# Mutating an antibody Fv against very-short-patch-repair endonuclease

The target is a bacterial very-short-patch-repair endonuclease.

Target sequence: MSDHTYPHTARFAHDLRANPTLAEIRLWSVLRKRQRAGIRFRRQHAIGPFVVDFCAPRLKLVIEVDGGQHVDLHEYDQRRTAYLAAHGYRVLRFWNNQIMDDLNAVVITIENAVDKLIEEKNNHTKE

Starting Fv, with its heavy chain (HC) and light chain (LC) each numbered sequentially: VH: QVQLVQSGAEVKKPGASVKVSCKASGYNSNLRTINWMRQAPGQGLEWMGWILRYFREPTYADKFQGRVTFTLDTSISTAYMELSRLRSDDTAVYYCARAGYPDDSIFFYLDIWGQGTLVTVSS VL: DVVMTQSPLSLPVTLGQPASISCRSSQSLLDSNGNTGLHWYLQKPGQSPQLLIYLVSNRASGVPDRFSGSGSGTDFTLKISRVEAEDVGVYYCMQTFRSPLTFGQGTKLEIK

Backbone model:
């Protein structure tokens, strides 16, 4: 639920979009081109109290770029993961070097996740 | 239940082109992302590339860049691989394979393979 | 490119005995989600490859429990606890962590 409930999160998301990492820039360049399949990705997207790196909201698909997190960030990541899962979001995580060294492999993984989520959504609609 | 059915064996001369089809059939027969591999006689498996279902973007292994074209016709659940300027060392069995995904994983693997299409290139 | 190295390349086994196949990658196949993009295939004589194990240790549907996979990072093992005649063929490890997707050289399992 990205919404009016957490306005400070929306302002924080705006600030993060102004200062992307190199891996985020590279991944965004590919994701922004994928709108022609009716799948719109957004960057630094607010979901409740958390900001996620990328999201396709209609599919509840979150994409995270990990930079080799410190142990002291582990509890925050667990709470964030639990919150996203409780709200129906699917999360894909990629390390910076996956994106920088082999963007094609990242893109096919995202494509396969999108494909699965659209299949699940279409099957529910027919029920 | 889902099957990938490939077109039949082909015999070609050097310099010609070949187009192999790969049709998904059976219950729940979506193509998904299709990968293409080949296997020369007595040799191991070699990945040729993939084509994304929704983004319709091919990725080709460097070895085949400029000679291979992947296409999809989703209206008939069929993928195509065309290899041009054939050489005798292109003699191989060509396979298509569909991406599989477990219920809660983001990684893919090749879960369903076509039966293979023998392409023989002889002068 | 990620190089996948299998050993042994030829594996004669007595029926009913265990078999073990090693696969090593030139770089780690572990992603940031804790999954490892390493899979095993069997190509029986005259057939197309079929999935045995995905994500290191998960058996594909219909695969007998005498097949097991293990490993982490760069070192992986496929084990068959008791070899049966139907297990004859060529075993391949394959990685889906990086493009180009790459296979091991294959391990030919035969009954001696």
């Amino acid at each position: 639920m990205s919404d009016h409930t957490y306005p400070h999160t929306a302002r924080f998301a705006h600030d993060l979009r102004a200062n992307p990492t190199l891996a985020e820039i590279r991944l965004w360049s590919v994701l922004r081109k994928r709108q022609r399949a009716g799948i719109r990705f957004r960057r630094q997207h607010a979901i409740g109290p958390f900001v996620v790196d990328f999201c396709a909201p209609r599919l509840k698909l979150v994409i995270e770029v990990d930079g080799g997190q410190h142990v002291d960030l582990h509890e925050y990541d667990q709470r964030r993961t639990a919150y996203l899962a409780a709200h129906g979001y699917r999360v894909l995580r990629f390390w910076n070097n996956q994106i920088m060294d082999d963007l094609n492999a990242v893109v096919i993984t995202i494509e396969n996740a999108v494909d699965k989520l659209i299949e699940e959504k279409n099957n529910h609609t027919k029920e | 239940q889902v099957q990938l059915v490939q077109s039949g064996a082909e015999v070609k001369k050097p310099g010609a082109s070949v187009k192999v089809s790969c049709k998904a059939s059976g219950y729940n027969s979506n193509l998904r992302t299709i990968n293409w591999m080949r296997q020369a006689p007595g040799q191991g498996l070699e990945w040729m590339g993939w084509i994304l279902r929704y983004f319709r973007e091919p990725t080709y292994a460097d070895k085949f860049q400029g000679r291979v074209t992947f296409t999809l016709d989703t209206s008939i659940s069929t993928a195509y691989m065309e290899l041009s300027r054939l050489r005798s060392d292109d003699t191989a069995v060509y396979y298509c394979a569909r991406a599989g995904y477990p219920d809660d994983s983001i990684f893919f693997y090749l879960d369903i393979w076509g039966q293979g299409t023998l392409v023989t290139v002889s002068s | 490119d990620v190089v996948m190295t299998q050993s042994p390349l030829s594996l004669p086994v007595t029926l009913g005995q265990p078999a073990s196949i090693s696969c090593r990658s030139s770089q780690s196949l572990l992603d940031s989600n804790g999954n490892t993009g390493l899979h095993w295939y069997l190509q029986k004589p005259g057939q197309s490859p079929q999935l045995l194990i995905y994500l290191v240790s998960n058996r594909a549907s219909g695969v007998p429990d005498r097949f097991s996979g293990s490993g982490s990072g760069t070192d992986f093992t496929l084990k068959i606890s008791r070899v049966e005649a139907e297990d004859v063929g060529v075993y391949y490890c394959m990685q889906t962590f990086r493009s180009p997707l790459t296979f091991g050289q294959g391990t030919k399992l035969e009954i001696k």

All structures and binding outcomes here are computed predictions, not measurements.

## HC W50L

Q: Does HC W50L give stronger predicted binding than the starting design?

A: Yes, stronger binding is predicted, and this variant becomes the running best. In CDR-H2, the tryptophan rests against target N104 and I108, while leucine keeps only I108. Nearby contacts shift, with HC T59 reaching target I108 as HC T33 and L52 leave it. The smaller side chain may let the surfaces settle together better.

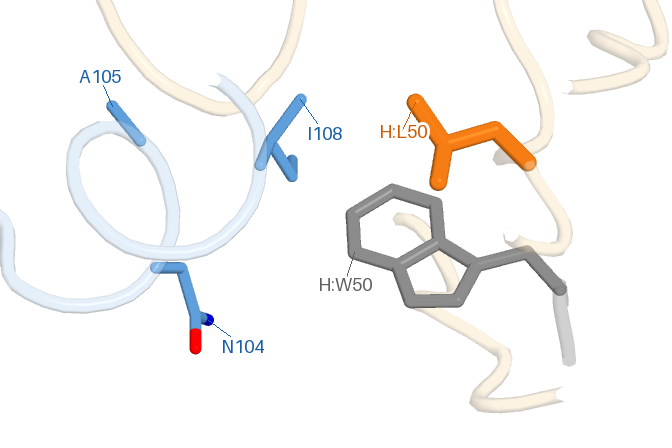
HC W50L beside target N104, A105 and I108, with the old side chain gray, the new one orange and target residues blue. Only one of the repeated predictions is pictured each time, with dashes for its possible hydrogen bonds; the discussion ignores those that don't recur across predictions.

## HC Y101I

Q: In which direction is HC Y101I expected to shift affinity?

A: Downward; predicted affinity drops, so tyrosine stays. This CDR-H3 residue lies against target N112, D115 and K116 and hydrogen-bonds to the first two. Isoleucine has no polar group and loses both bonds and its contact with D115, which probably explains the drop.

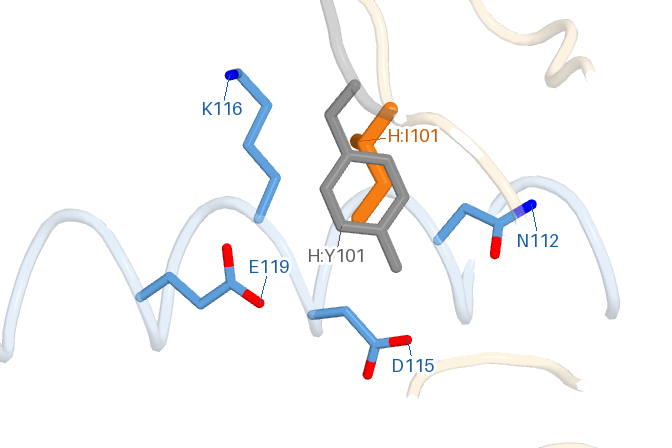
HC Y101I with target N112, D115, K116 and E119.

## HC R32H

Q: If the binder carried HC R32H, would its modelled binding get stronger?

A: No, it is predicted to weaken instead, and arginine remains. In CDR-H1, it forms a salt bridge with target E119. Histidine, shorter and mostly neutral, only grazes target D115 and E119, suggesting that this acidic patch needs a long, positive partner.

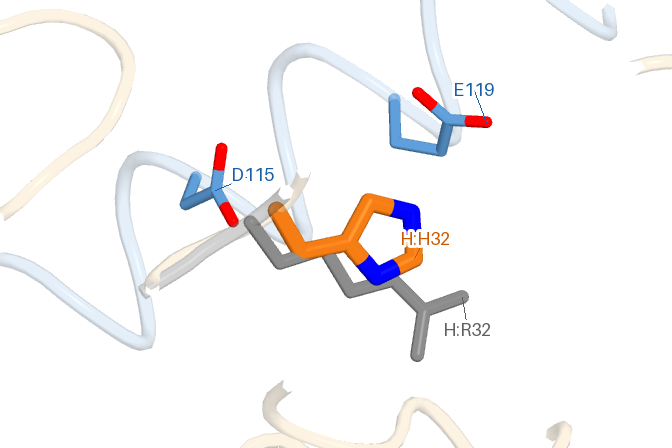
HC R32H with target D115 and E119.

## HC F108R

Q: Does HC F108R improve on the predicted binding of the running best?

A: No; computed binding is about equal, so phenylalanine stays. Both side chains sit against target I108 and N112 from CDR-H3, and arginine adds a hydrogen bond to target T109. The cost of placing a charge in the interface may cancel that gain.

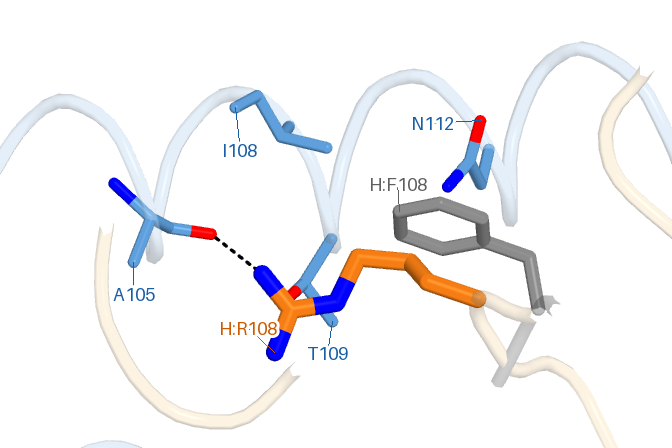
HC F108R with target A105, I108, T109 and N112.

## LC N33K

Q: Which way does LC N33K move predicted affinity?

A: Sharply downward in the prediction, and the mutation is discarded. The CDR-L1 asparagine lies against target R93 and hydrogen-bonds to its backbone. With lysine, the complex cannot be modelled reliably, so its contacts are unknown. Losing that bond and bringing a positive charge near R93 are plausible causes.

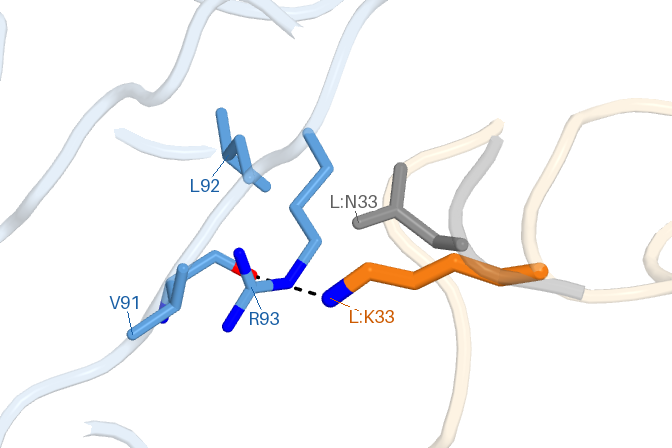
LC N33K with target V91, L92 and R93.

## HC D103N

Q: Would a binder carrying HC D103N be expected to bind more strongly?

A: No, predicted binding stays about the same, and aspartate is retained. Either residue merely brushes target K116 from CDR-H3, so the negative charge seems to contribute little.

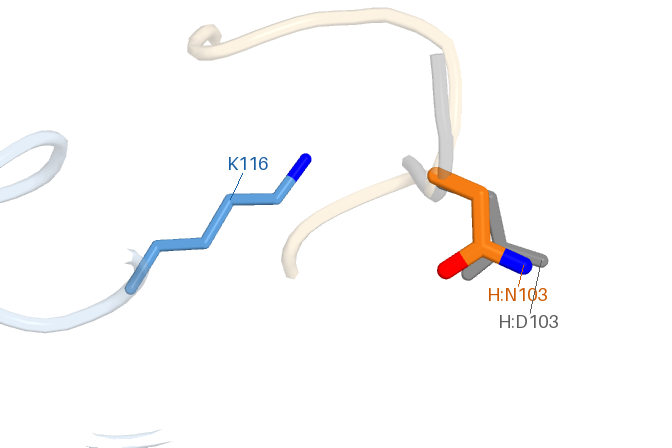
HC D103N with target K116.

## LC S99Y

Q: Does LC S99Y bring stronger modelled binding than the running best?

A: No, modelled binding weakens, so serine stays. In CDR-L3, it touches target A105, and its backbone hydrogen-bonds to target D102. Tyrosine reaches target I108 but loses that bond, while HC F108 comes away from target I108 and HC Y101 loses packing against target D115. The large ring may crowd a site that is already filled.

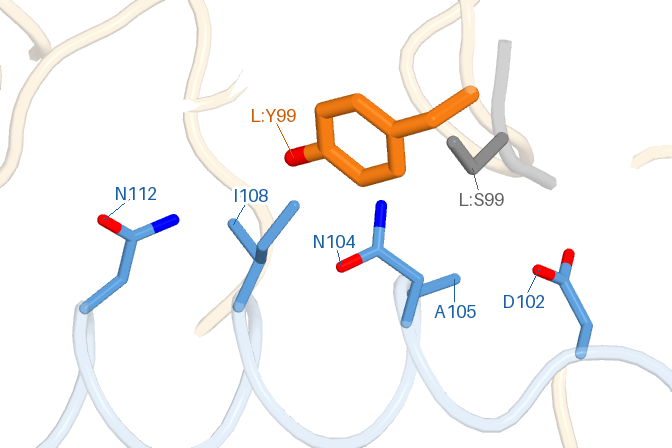
LC S99Y with target D102, N104, A105, I108 and N112.

## LC L30S

Q: In which direction does LC L30S shift computed affinity?

A: Downward; affinity is expected to drop, and leucine is kept. It only skims target W95, and serine makes no lasting contact. Elsewhere, contacts are both gained and lost, with LC S32 no longer packed against target F94. Leucine may help shape CDR-L1, but the contacts give no clear explanation.

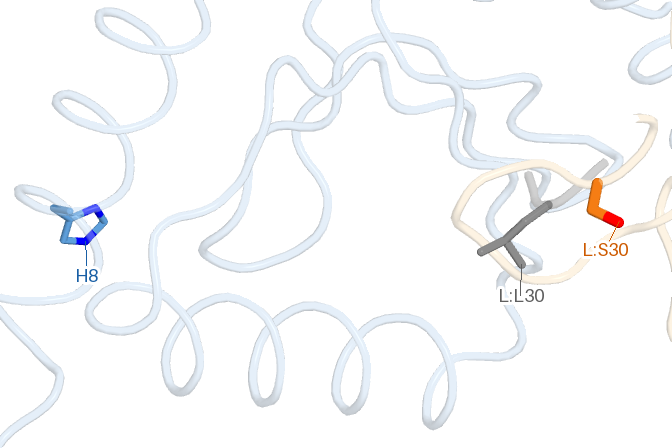
LC L30S with target H8.

## HC R56K

Q: If the binder carried HC R56K, would predicted binding strengthen?

A: No, it is expected to stay about level, leaving the running best unchanged. This CDR-H2 arginine has only a glancing contact with target R36, and lysine has no steady one. The swap preserves the charge and apparently gives up little.

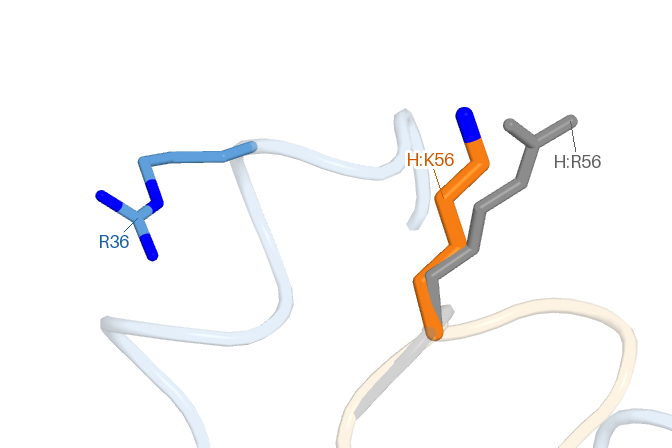
HC R56K with target R36.

## LC S32V

Q: Does LC S32V lead to tighter predicted binding?

A: No; predicted binding roughly matches the running best, so serine remains. It hydrogen-bonds to the backbone of target R93 and F94. Valine cannot, but it still nestles against target R93, F94 and W95 and adds D66. Extra packing, plus a new backbone hydrogen bond from HC Y54 to target E111, may offset the loss.

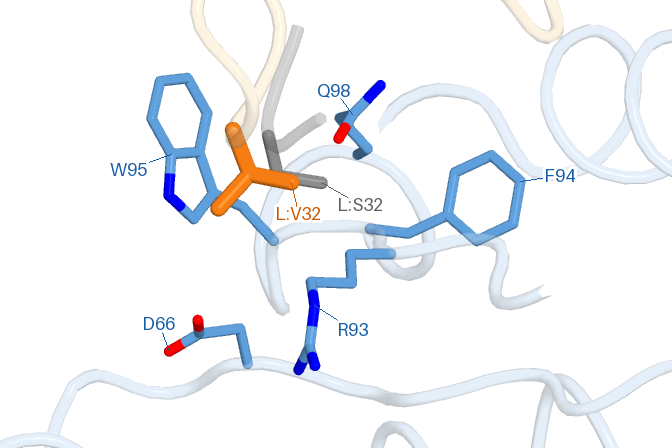
LC S32V with target D66, R93, F94, W95 and Q98.

## LC N33Y

Q: Which way is LC N33Y expected to move affinity?

A: Downward; computed affinity falls, and asparagine stays. Tyrosine still leans on target R93 but loses the hydrogen bond to its backbone. Together with the lysine variant, this suggests that the site favors a compact amide able to make that bond.

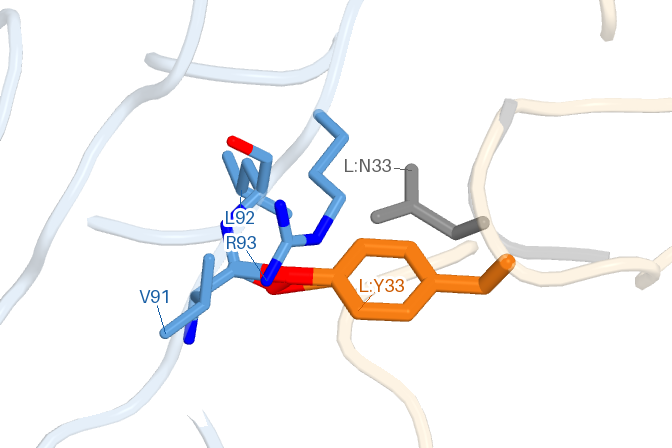
LC N33Y with target V91, L92 and R93.

## LC D31W

Q: With LC D31W, would modelled binding get stronger?

A: No, it is predicted to become far weaker, so aspartate is kept. The aspartate makes only slight contact with target W95, and the variant yields no trustworthy bound structure to explain the loss. A bulky indole may distort CDR-L1, where LC S32 and N33 hold the target backbone.

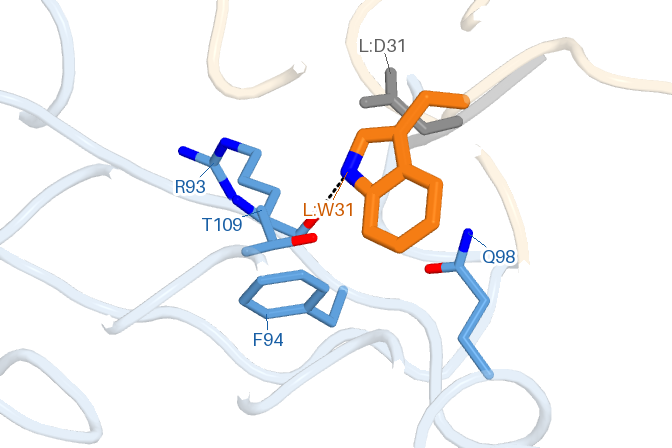
LC D31W with target R93, F94, Q98 and T109.

## HC L52R

Q: Does HC L52R give stronger predicted binding than the running best?

A: No, predicted binding weakens greatly, and the variant is set aside. In CDR-H2, leucine rests on target E111. Arginine adds a salt bridge to E111 and hydrogen bonds to target N112 and the I108 backbone. However, HC L50 leaves target I108, and HC Y101 loses its hydrogen bond to target D115. Accommodating a long, charged side chain seems to cost more than its new bonds return.

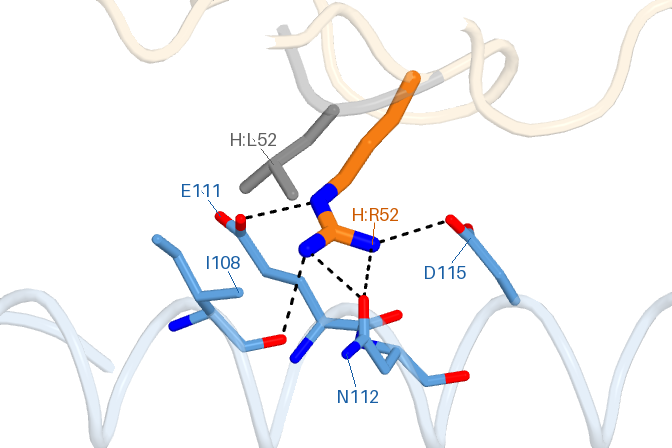
HC L52R with target I108, E111, N112 and D115.

## HC L52A

Q: In which direction does HC L52A shift predicted affinity?

A: Strongly upward in the prediction, and this variant becomes the running best. Alanine still touches target E111. HC T33 now presses against target N112 and D115, and framework residue HC W47 reaches target I108. A small side chain probably lets the target helix sit closer, outweighing losses such as the hydrogen bond from HC N30 to target E119.

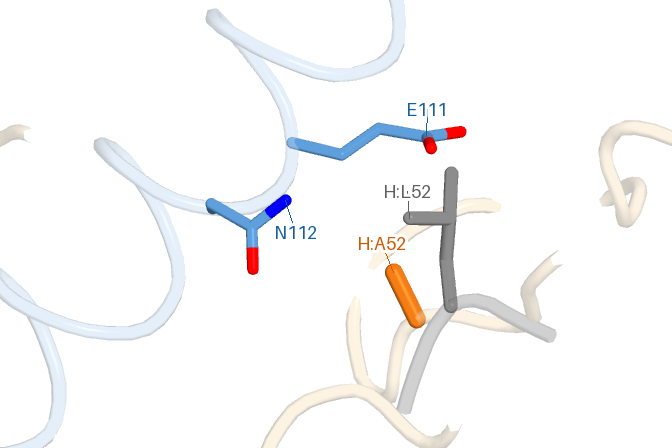
HC L52A with target E111 and N112.

## HC D103G

Q: If the running best also carried HC D103G, would its computed binding get stronger?

A: No, computed binding weakens, so aspartate stays. Glycine replaces a faint contact with target K116 with a backbone hydrogen bond. However, HC T33 loses its bond to target N112, and HC Y54 leaves target I39. Since asparagine is tolerated here in the earlier running best, added loop flexibility is a likelier cause than lost charge.

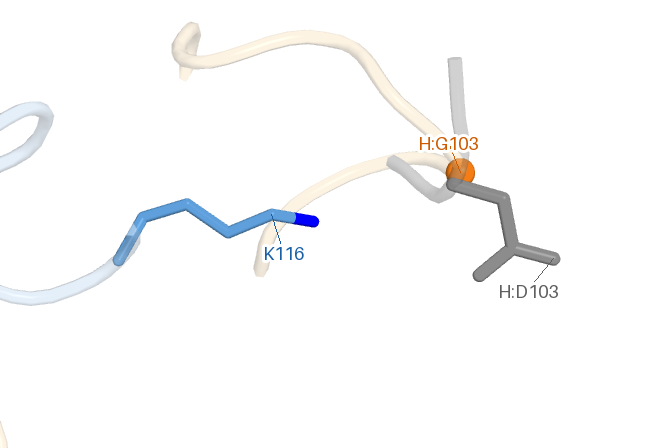
HC D103G with target K116.

## The design with HC W50L and HC L52A

The best design overall carries these two mutations. It is predicted to bind far better than the start, and its interface is modelled with confidence.

Final sequence: VH: QVQLVQSGAEVKKPGASVKVSCKASGYNSNLRTINWMRQAPGQGLEWMGLIARYFREPTYADKFQGRVTFTLDTSISTAYMELSRLRSDDTAVYYCARAGYPDDSIFFYLDIWGQGTLVTVSS VL: DVVMTQSPLSLPVTLGQPASISCRSSQSLLDSNGNTGLHWYLQKPGQSPQLLIYLVSNRASGVPDRFSGSGSGTDFTLKISRVEAEDVGVYYCMQTFRSPLTFGQGTKLEIK

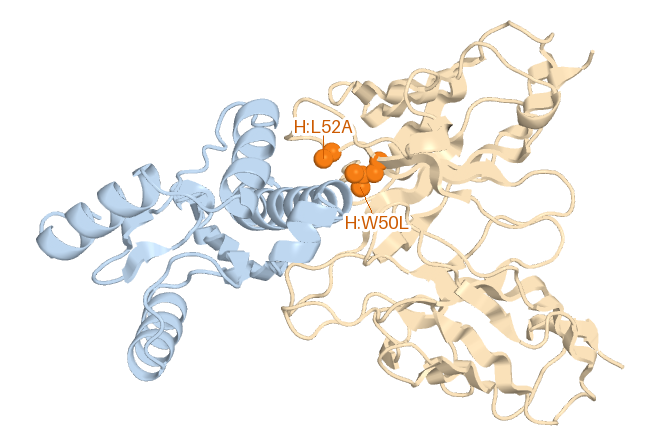
The final complex, with the target pale blue, the binder pale orange and the side chains from HC W50L and HC L52A as orange spheres.

## What this target wants from a binder

The predictions favor a close fit against the target helix running from N104 to E119. Smaller nonpolar side chains in CDR-H2 appear to provide it, with leucine at HC 50 against target I108 and alanine at HC 52 against target E111.

Along that helix, they favor arginine at HC 32 for target E119 and a hydrogen-bonding tyrosine at HC 101 for target D115. HC R53 also pairs with both acids in the model, though no variant tests it.

On the light chain, the predictions prefer asparagine at LC 33 for the backbone of target R93, and a small serine at LC 99 beside target D102. HC R56K, HC D103N, HC F108R and LC S32V are tolerated without predicted gain.

They disfavor arginine at HC 52, bulky replacements at LC 31, 33 and 99, serine at LC 30 and glycine at HC 103. Here, a side chain that leaves its neighbors room to fit can be worth more than one that adds bonds of its own.